A phenylalanine one residue from the end of the chain marked one edge of this site, which ran across an acidic helix and onto a set of strands. The target was a barstar (barnase inhibitor) domain-containing protein from Hymenobacter, and the binder was a three-helix miniprotein of 63 residues. Every structure and binding outcome here was computed, and none was measured.

Target sequence: MSTTYPFLVADLEDQATPGRQQRLLVNLSNMDDYYNVFEKYGFSGSGASWAEHIETILEEHAPALLDHVELLGQGEIFGVYTDGPGATEQFLALIQPIFGDLGSLSKYLSQADPGDFFE

Starting binder, the first working design: PSRFARRLIAEMKNPELALERLIRFLEFLIDVAKSTGDEKLIEAQIRSGIEAIEDYIEVLKRN

Here is the predicted structure of the unmutated complex.
């Protein structure tokens, strides 16, 4: 079992800039069980839905991390750039336990008010 | 309002900000293609991103 699931982590190497040293990817195209859990609670479950939820979690629990990550989400892709392995580790430590398990994700989503979210 | 909501409101008022966000998303997809070596994984998303950019350019031309 991957300790980063569902996030795929890579170094950007030759493509790296100061704010974009590593990237995390979630490709949602074959994750129907995730879409079902989001939709159960009134969320789209799109890449934008992931970005909105994760940014909200970071604002509440680790606001300083928002200066070290760039969240991107559209269609069936959720993405993160981080400015280094430290930011990646902080992101995963907070977010992976929630999003890496459908039971944990369902619990989090059940507590979010869909009226507070666009997606 | 959340940071996400403020950004969406700003994009409704200024289509250039929406275009910038779509360009950053396309940059991300290109980086994924380079890092995986498998551009087919995200090819449809890259095409969709390019089409969205073209649509926003049309909006900017009208304003």
């Amino acid at each position: 079992m991957s300790t980063t699931y569902p996030f795929l982590v890579a170094d950007l190497e030759d493509q790296a800039t100061p704010g974009r040293q590593q990237r995390l990817l979630v490709n949602l195209s074959n994750m129907d069980d995730y879409y079902n859990v989001f939709e159960k609670y009134g969320f789209s479950g799109s890449g934008a839905s992931w970005a909105e939820h994760i940014e909200t979690i970071l604002e509440e629990h680790a606001p300083a991390l928002l200066d070290h990550v760039e969240l991107l989400g559209q269609g069936e892709i959720f993405g993160v750039y981080t400015d280094g392995p430290g930011a990646t580790e902080q992101f995963l430590a907070l977010i992976q336990p929630i999003f890496g398990d459908l039971g944990s994700l369902s619990k989090y989503l059940s507590q979010a008010d869909p009226g507070d979210f666009f997606e | 309002p959340s940071r996400f909501a403020r950004r969406l409101i700003a994009e409704m008022k200024n289509p250039e900000l929406a275009l910038e966000r779509l360009i950053r998303f396309l940059e991300f997809l290109i980086d994924v293609a380079k890092s995986t070596g498998d551009e087919k994984l995200i090819e449809a998303q890259i095409r969709s991103g390019i089409e969205a950019i073209e649509d926003y350019i049309e909006v900017l031309k009208r304003n």

The first mutant combined the binder edits A5M, F25P and E27L. A5 had grazed target F118, F25 had rested on target L72, Q74 and I77, and E27 had bonded to target R20 and Y81. Per the model, these edits probably impaired recognition. The R20 salt bridge disappeared, P25 made only faint contact, and the binder shifted. Proline may have distorted helix 2, though its effect was not isolated.

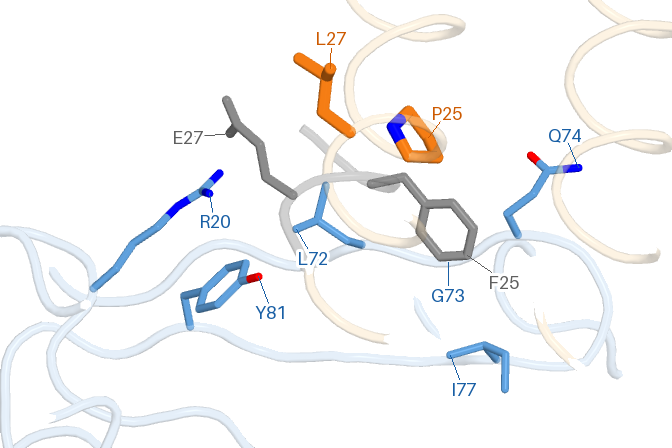
F25P and E27L, with old side chains gray, new ones orange, and target residues including R20, L72, Q74 and Y81 blue. Throughout, dashed lines are the polar contacts of just the one model drawn; some don't hold up in repeat predictions, and the text doesn't count them.

D31N, S35A and L41F came next. D31 had contacted target L12 and Y81, S35 had hydrogen-bonded to target R23, and L41 had skimmed target N27. With these edits, predicted binding went down. N31 bonded to R23 and F41 spread over target N27, S29, E76 and I77, apparently too little to repay the lost bonds to Y81.

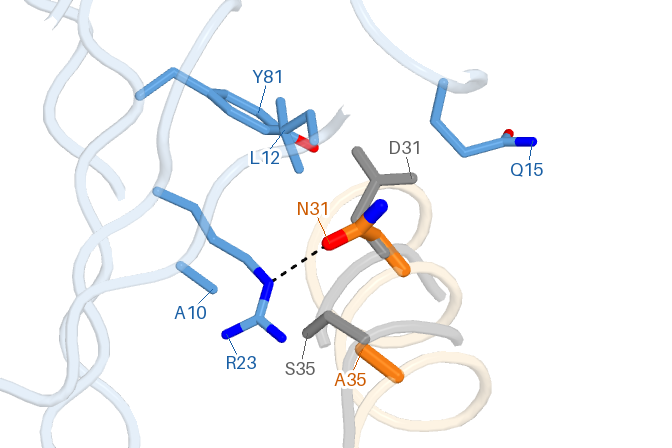
D31N and S35A near target L12, R23 and Y81.

F4W enlarged a helix 1 ring lying against target A51 and E52. The modelled interaction was essentially unaffected. W4 kept both partners and added a backbone hydrogen bond with target E55, suggesting room for a larger ring but little reward.

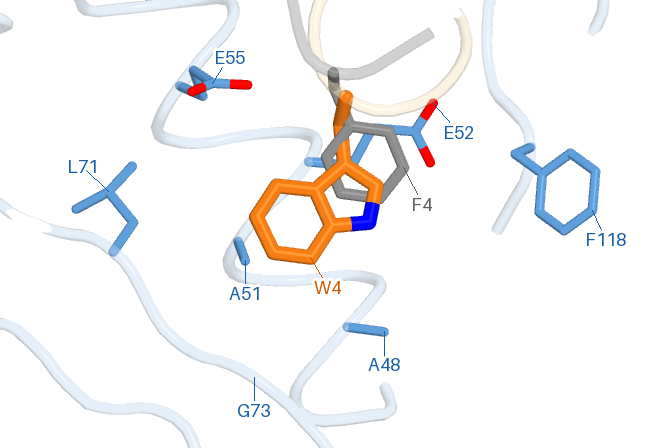
F4W beside target A51, E52 and E55.

L8Y replaced a helix 1 leucine that leaned on target F118. The edit left predicted affinity about unchanged. Tyrosine met the same ring, so an aromatic partner seemed no better than an aliphatic one.

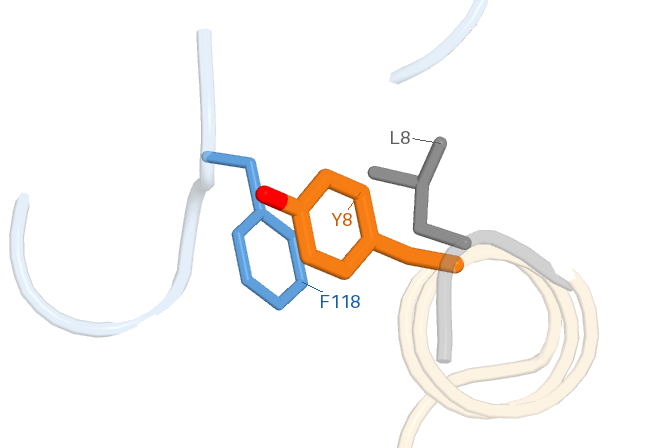
L8Y beside target F118.

K34S shortened a helix 2 lysine that had touched and hydrogen-bonded to target Q15. This sequence was predicted to bind far more tightly and became the working design. S34 had no lasting contact, but binder S2 gained a backbone bond with target D116, R3 a salt bridge with target E55, and L41 contact with target L25. Releasing Q15 may have let the binder settle better elsewhere.

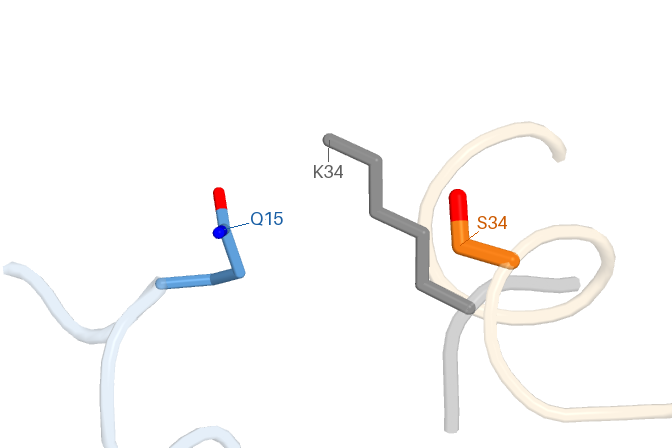
K34S near target Q15.

S2T, L8Y, F25L and L29F were applied together. S2 had bonded to target E52 and D116, L8 had touched target F118, F25 target G73, Q74 and I77, and L29 target I77. Per the model, the set probably enhanced recognition, and it was carried forward. T2 kept serine's bonds and reached target F117, plausibly through its added methyl. Binder L25 sat on target L72 and Q74, while Y8 and F29 kept the old partners. Binder R21 also gained a bond to the target's G73 backbone, and D31 a salt bridge with target R23. No single edit could be credited.

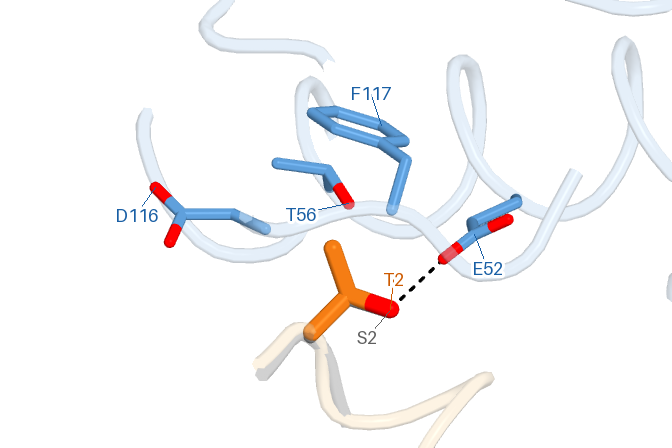
S2T among target E52, T56, D116 and F117.

R21V removed the helix 2 arginine that hydrogen-bonded to target Q74 and the G73 backbone. With this edit alone, computed binding fell sharply. Valine made no stable contact, and the links from binder E27 to target R20 and from binder E51 to target Q74 also went. The position probably needed arginine's reach and hydrogen-bond donors.

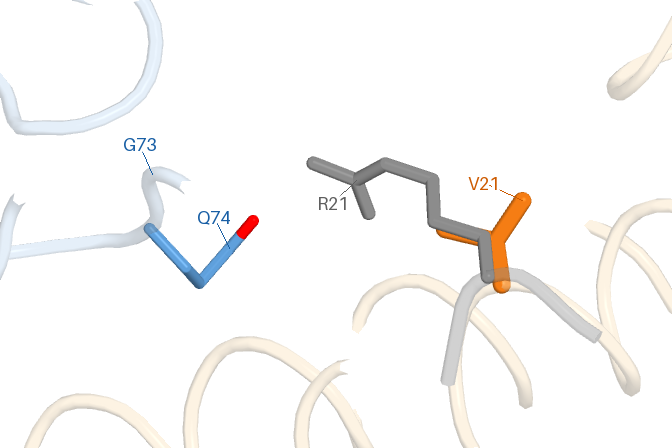
R21V near target G73 and Q74.

F4Y, Y8M and I9E all fell in helix 1. F4 had contacted target A48, A51, E52, E55 and F118, Y8 had touched F118, and I9 had lacked a steady partner. The predicted interaction benefited, making this the working design. Y4 kept only A51 and E52, but binder A5, M8, E9 and M12 now all met target F118. Fuller burial of that ring was a plausible joint effect.

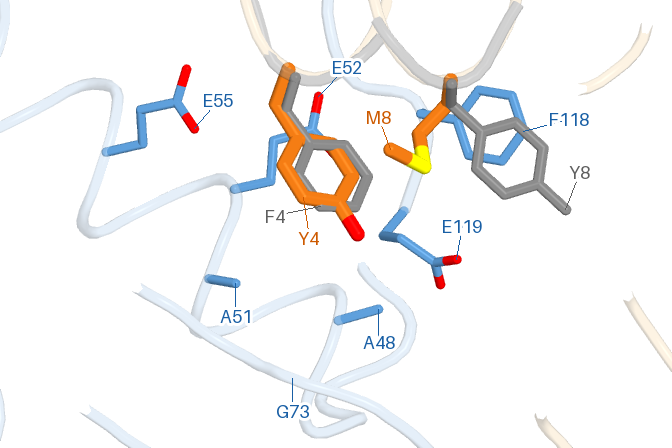
F4Y and Y8M near target A51, E52 and F118.

Another mutant carried R3T, F29R, S35A and R47S. R3 had touched target E59 and F29 target Q74 and I77, while S35 had bonded to target R23 and R47 to target E76. The combination lowered predicted affinity greatly. T3 and R29 hydrogen-bonded to E59 and Q74 respectively, but the E76 salt bridge and the bonds from binder S35 and R21 vanished. The new arginine may have displaced R21 from Q74.

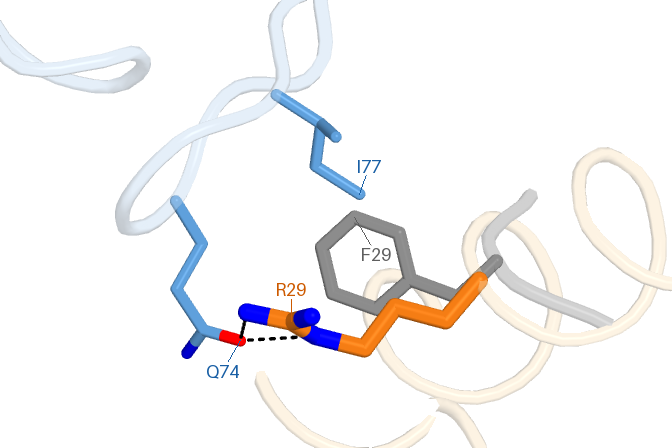
F29R beside target Q74 and I77.

M8V, F28M and A44K changed one residue in each helix. M8 had touched target F118, F28 had nestled among target R23, L25, L72, I77, G79 and Y81, and A44 had lain loosely near target E76. This sequence was predicted to bind far more loosely. V8 lost F118 and M28 lost R23 and Y81. Thinner packing in both patches probably outweighed the new salt bridge from K44 to E76.

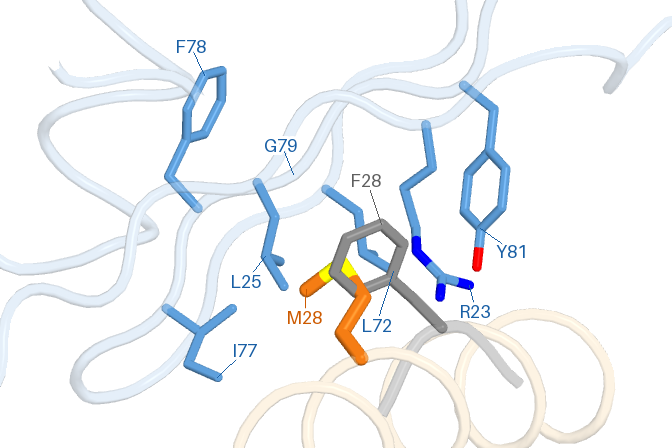
F28M among target R23, L25, L72, I77 and Y81.

P1T, A5N, L25N and D55Q followed. P1 had grazed target D116, A5 had touched target F118, binder L25 had covered target L72, G73 and Q74, and D55 had hydrogen-bonded to Q74. Per the model, recognition was probably much impaired. T1 and N5 only brushed D116, N25 scarcely met its strand, and Q55 lost contact. Binder T2 also lost its bonds. Polar amides seemed poor substitutes for the nonpolar contacts.

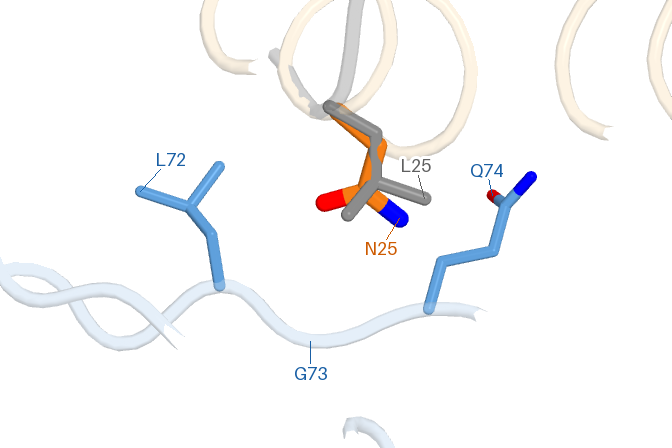
Binder L25N near target L72, G73 and Q74.

A5M, R24N, A52L and D55S were tried together. A5 had touched target F118, R24 had skimmed target R20, E70 and L72, and A52 and D55 had both met target Q74. With these edits, expected binding dropped steeply. M5 reached target F117 as well, and N24 and L52 kept the old partners, but S55 lost Q74 and binder R21 lost target G73. Disturbed hydrogen bonding around Q74 was a likely cause.

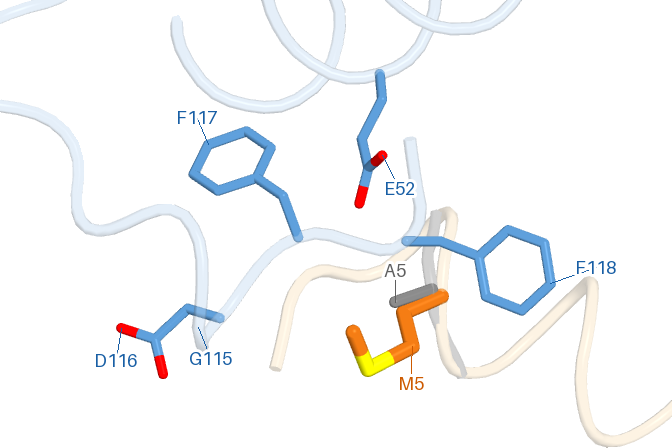
A5M near target D116, F117 and F118.

A5R, Q45L, S48A and E54D formed the next mutant. A5 had touched target F118 and Q45 target I77, S48 had bonded to the target backbone at Q74 and E76, and E54 had no steady partner. The computed interaction was about the same, so the working design stayed. R5 bonded to the target's G115 backbone and lay along F117 and F118. L45 kept I77, A48 fitted against Q74 and I77, and D54 stayed free. The serine's bonds were perhaps dispensable, or offset by these gains.

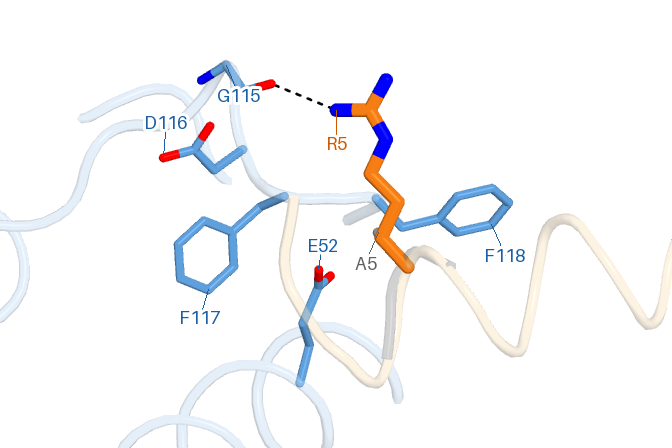
A5R near target G115, F117 and F118.

A5H, M8I and A44W altered two binder residues on target F118 and an alanine at the fringe of target S29 and E76. Together they lowered modelled affinity greatly. H5 bonded to the target's D116 backbone, H5 and I8 both touched F118, and W44 engaged S29 and E76. Binder E9, F29 and L41 each lost a partner, but the contacts did not clearly explain so large a drop.

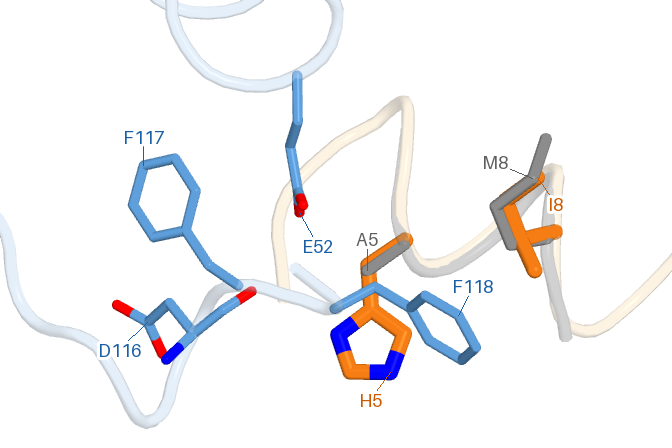
A5H and M8I near target D116, F117 and F118.

R21K, A44Q, R47E and S48Q surrounded the target's G73 to E76 stretch, where R21 and S48 had made hydrogen bonds, R47 a salt bridge, and A44 light contact. This sequence was predicted to bind much more loosely. Q44 bonded to target E76, but K21 and E47 held nothing and Q48 made only glancing contact. Lysine apparently could not replace arginine, and E47 may have repelled E76.

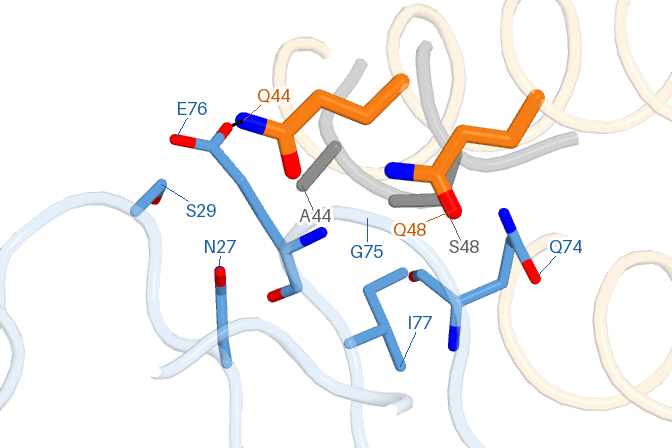
S48Q and A44Q near target Q74, G75, E76 and I77.

Q45W replaced a helix 3 glutamine resting on target I77. Per the model, it probably impaired recognition. W45 still touched I77, but binder L25, F28 and F29 lost target G73, R23 and Q74 respectively. Since leucine had been tolerated here alongside other edits, the larger indole may have pushed helix 2 out of place.

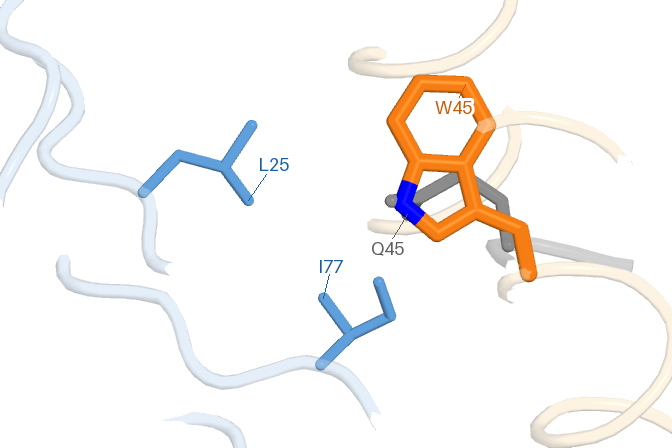
Q45W beside target L25 and I77.

T2Y, R3N, Y4M and F28W came as a set. T2 had bonded to target E52 and D116, R3 and Y4 had lain along the target's acidic helix, and F28 had filled the patch between target L25 and Y81. With these edits, predicted binding went far down. Y2 lost threonine's bonds and N3 lost target E59, although M4 stayed on the helix. W28 traded target R23 and L25 for G73 and F78, suggesting a different fit, but the cause could not be isolated.

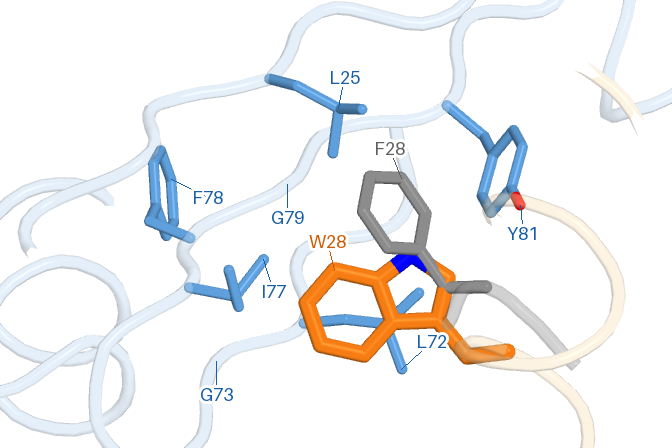
F28W among target L25, L72, G73, F78 and Y81.

A5R and Q45L returned with E43A. A5 had touched target F118, Q45 target I77, and E43 nothing consistently. The modelled interaction was largely unaffected, and the edits were not kept. R5 again reached target G115, F117 and F118, L45 held I77, and A43 stayed clear. Small packing losses at binder F28 and F29 may have cancelled any gain.

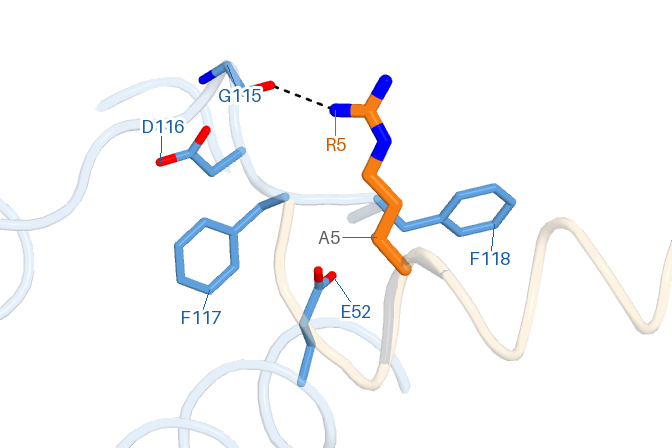
A5R beside target G115, D116, F117 and F118.

R3A, L41T and A52Y replaced residues that had touched, respectively, target E59, target L25 and N27, and target Q74. The edits lowered predicted affinity greatly. A3 lost E59, T41 hydrogen-bonded to N27 but left target L25, and Y52 stayed on Q74. Binder L25, F28 and F29 each shed a contact, perhaps because the tyrosine crowded the interface.

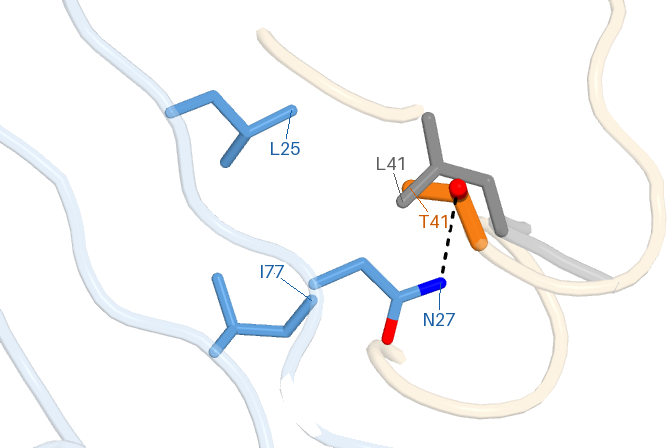
L41T near target L25, N27 and I77.

The best design carried S2T, F4Y, L8M, I9E, F25L, L29F and K34S, and was predicted to bind far better than the start.

Its sequence: PTRYARRMEAEMKNPELALERLIRLLEFFIDVASSTGDEKLIEAQIRSGIEAIEDYIEVLKRN

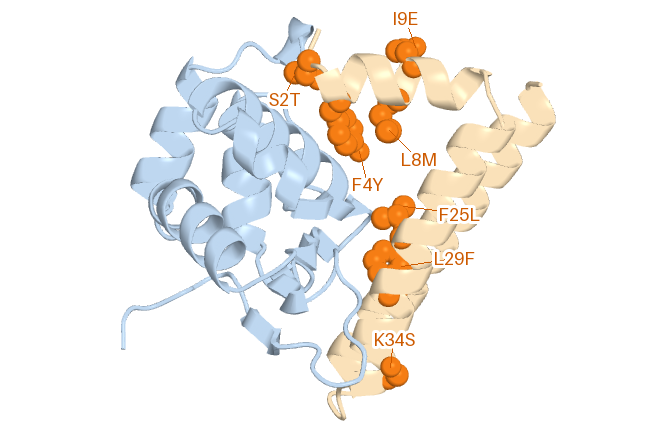
The final complex, with the target pale blue, the binder pale orange, and side chains that differ from the start as orange spheres.

The predictions favored arginine at binder position 21, bonding to target G73 and Q74, and serine over lysine at 34. Single edits supported both, while most other preferences were inferred from grouped edits. Over the target's strands, the favored binder residues were hydrophobic: F28 at the centre, with L25, F29 and L41 around it. Polar residues lined the rim, with binder D31 and S35 on target R23, R47 on target E76, and D55 on target Q74. At the binder's N-terminal end, the models favored threonine at 2, an aromatic ring at 4, and A5, M8, E9 and M12 enclosing target F118.

The predictions argued against tryptophan at binder position 45 and, less directly, against proline or asparagine at 25, replacing F28 or R3, beta-branched residues at 8, and larger side chains at 44 or 52. New hydrogen bonds at the edges seldom compensated for disturbing the packing around binder F28 or the bonds around target Q74.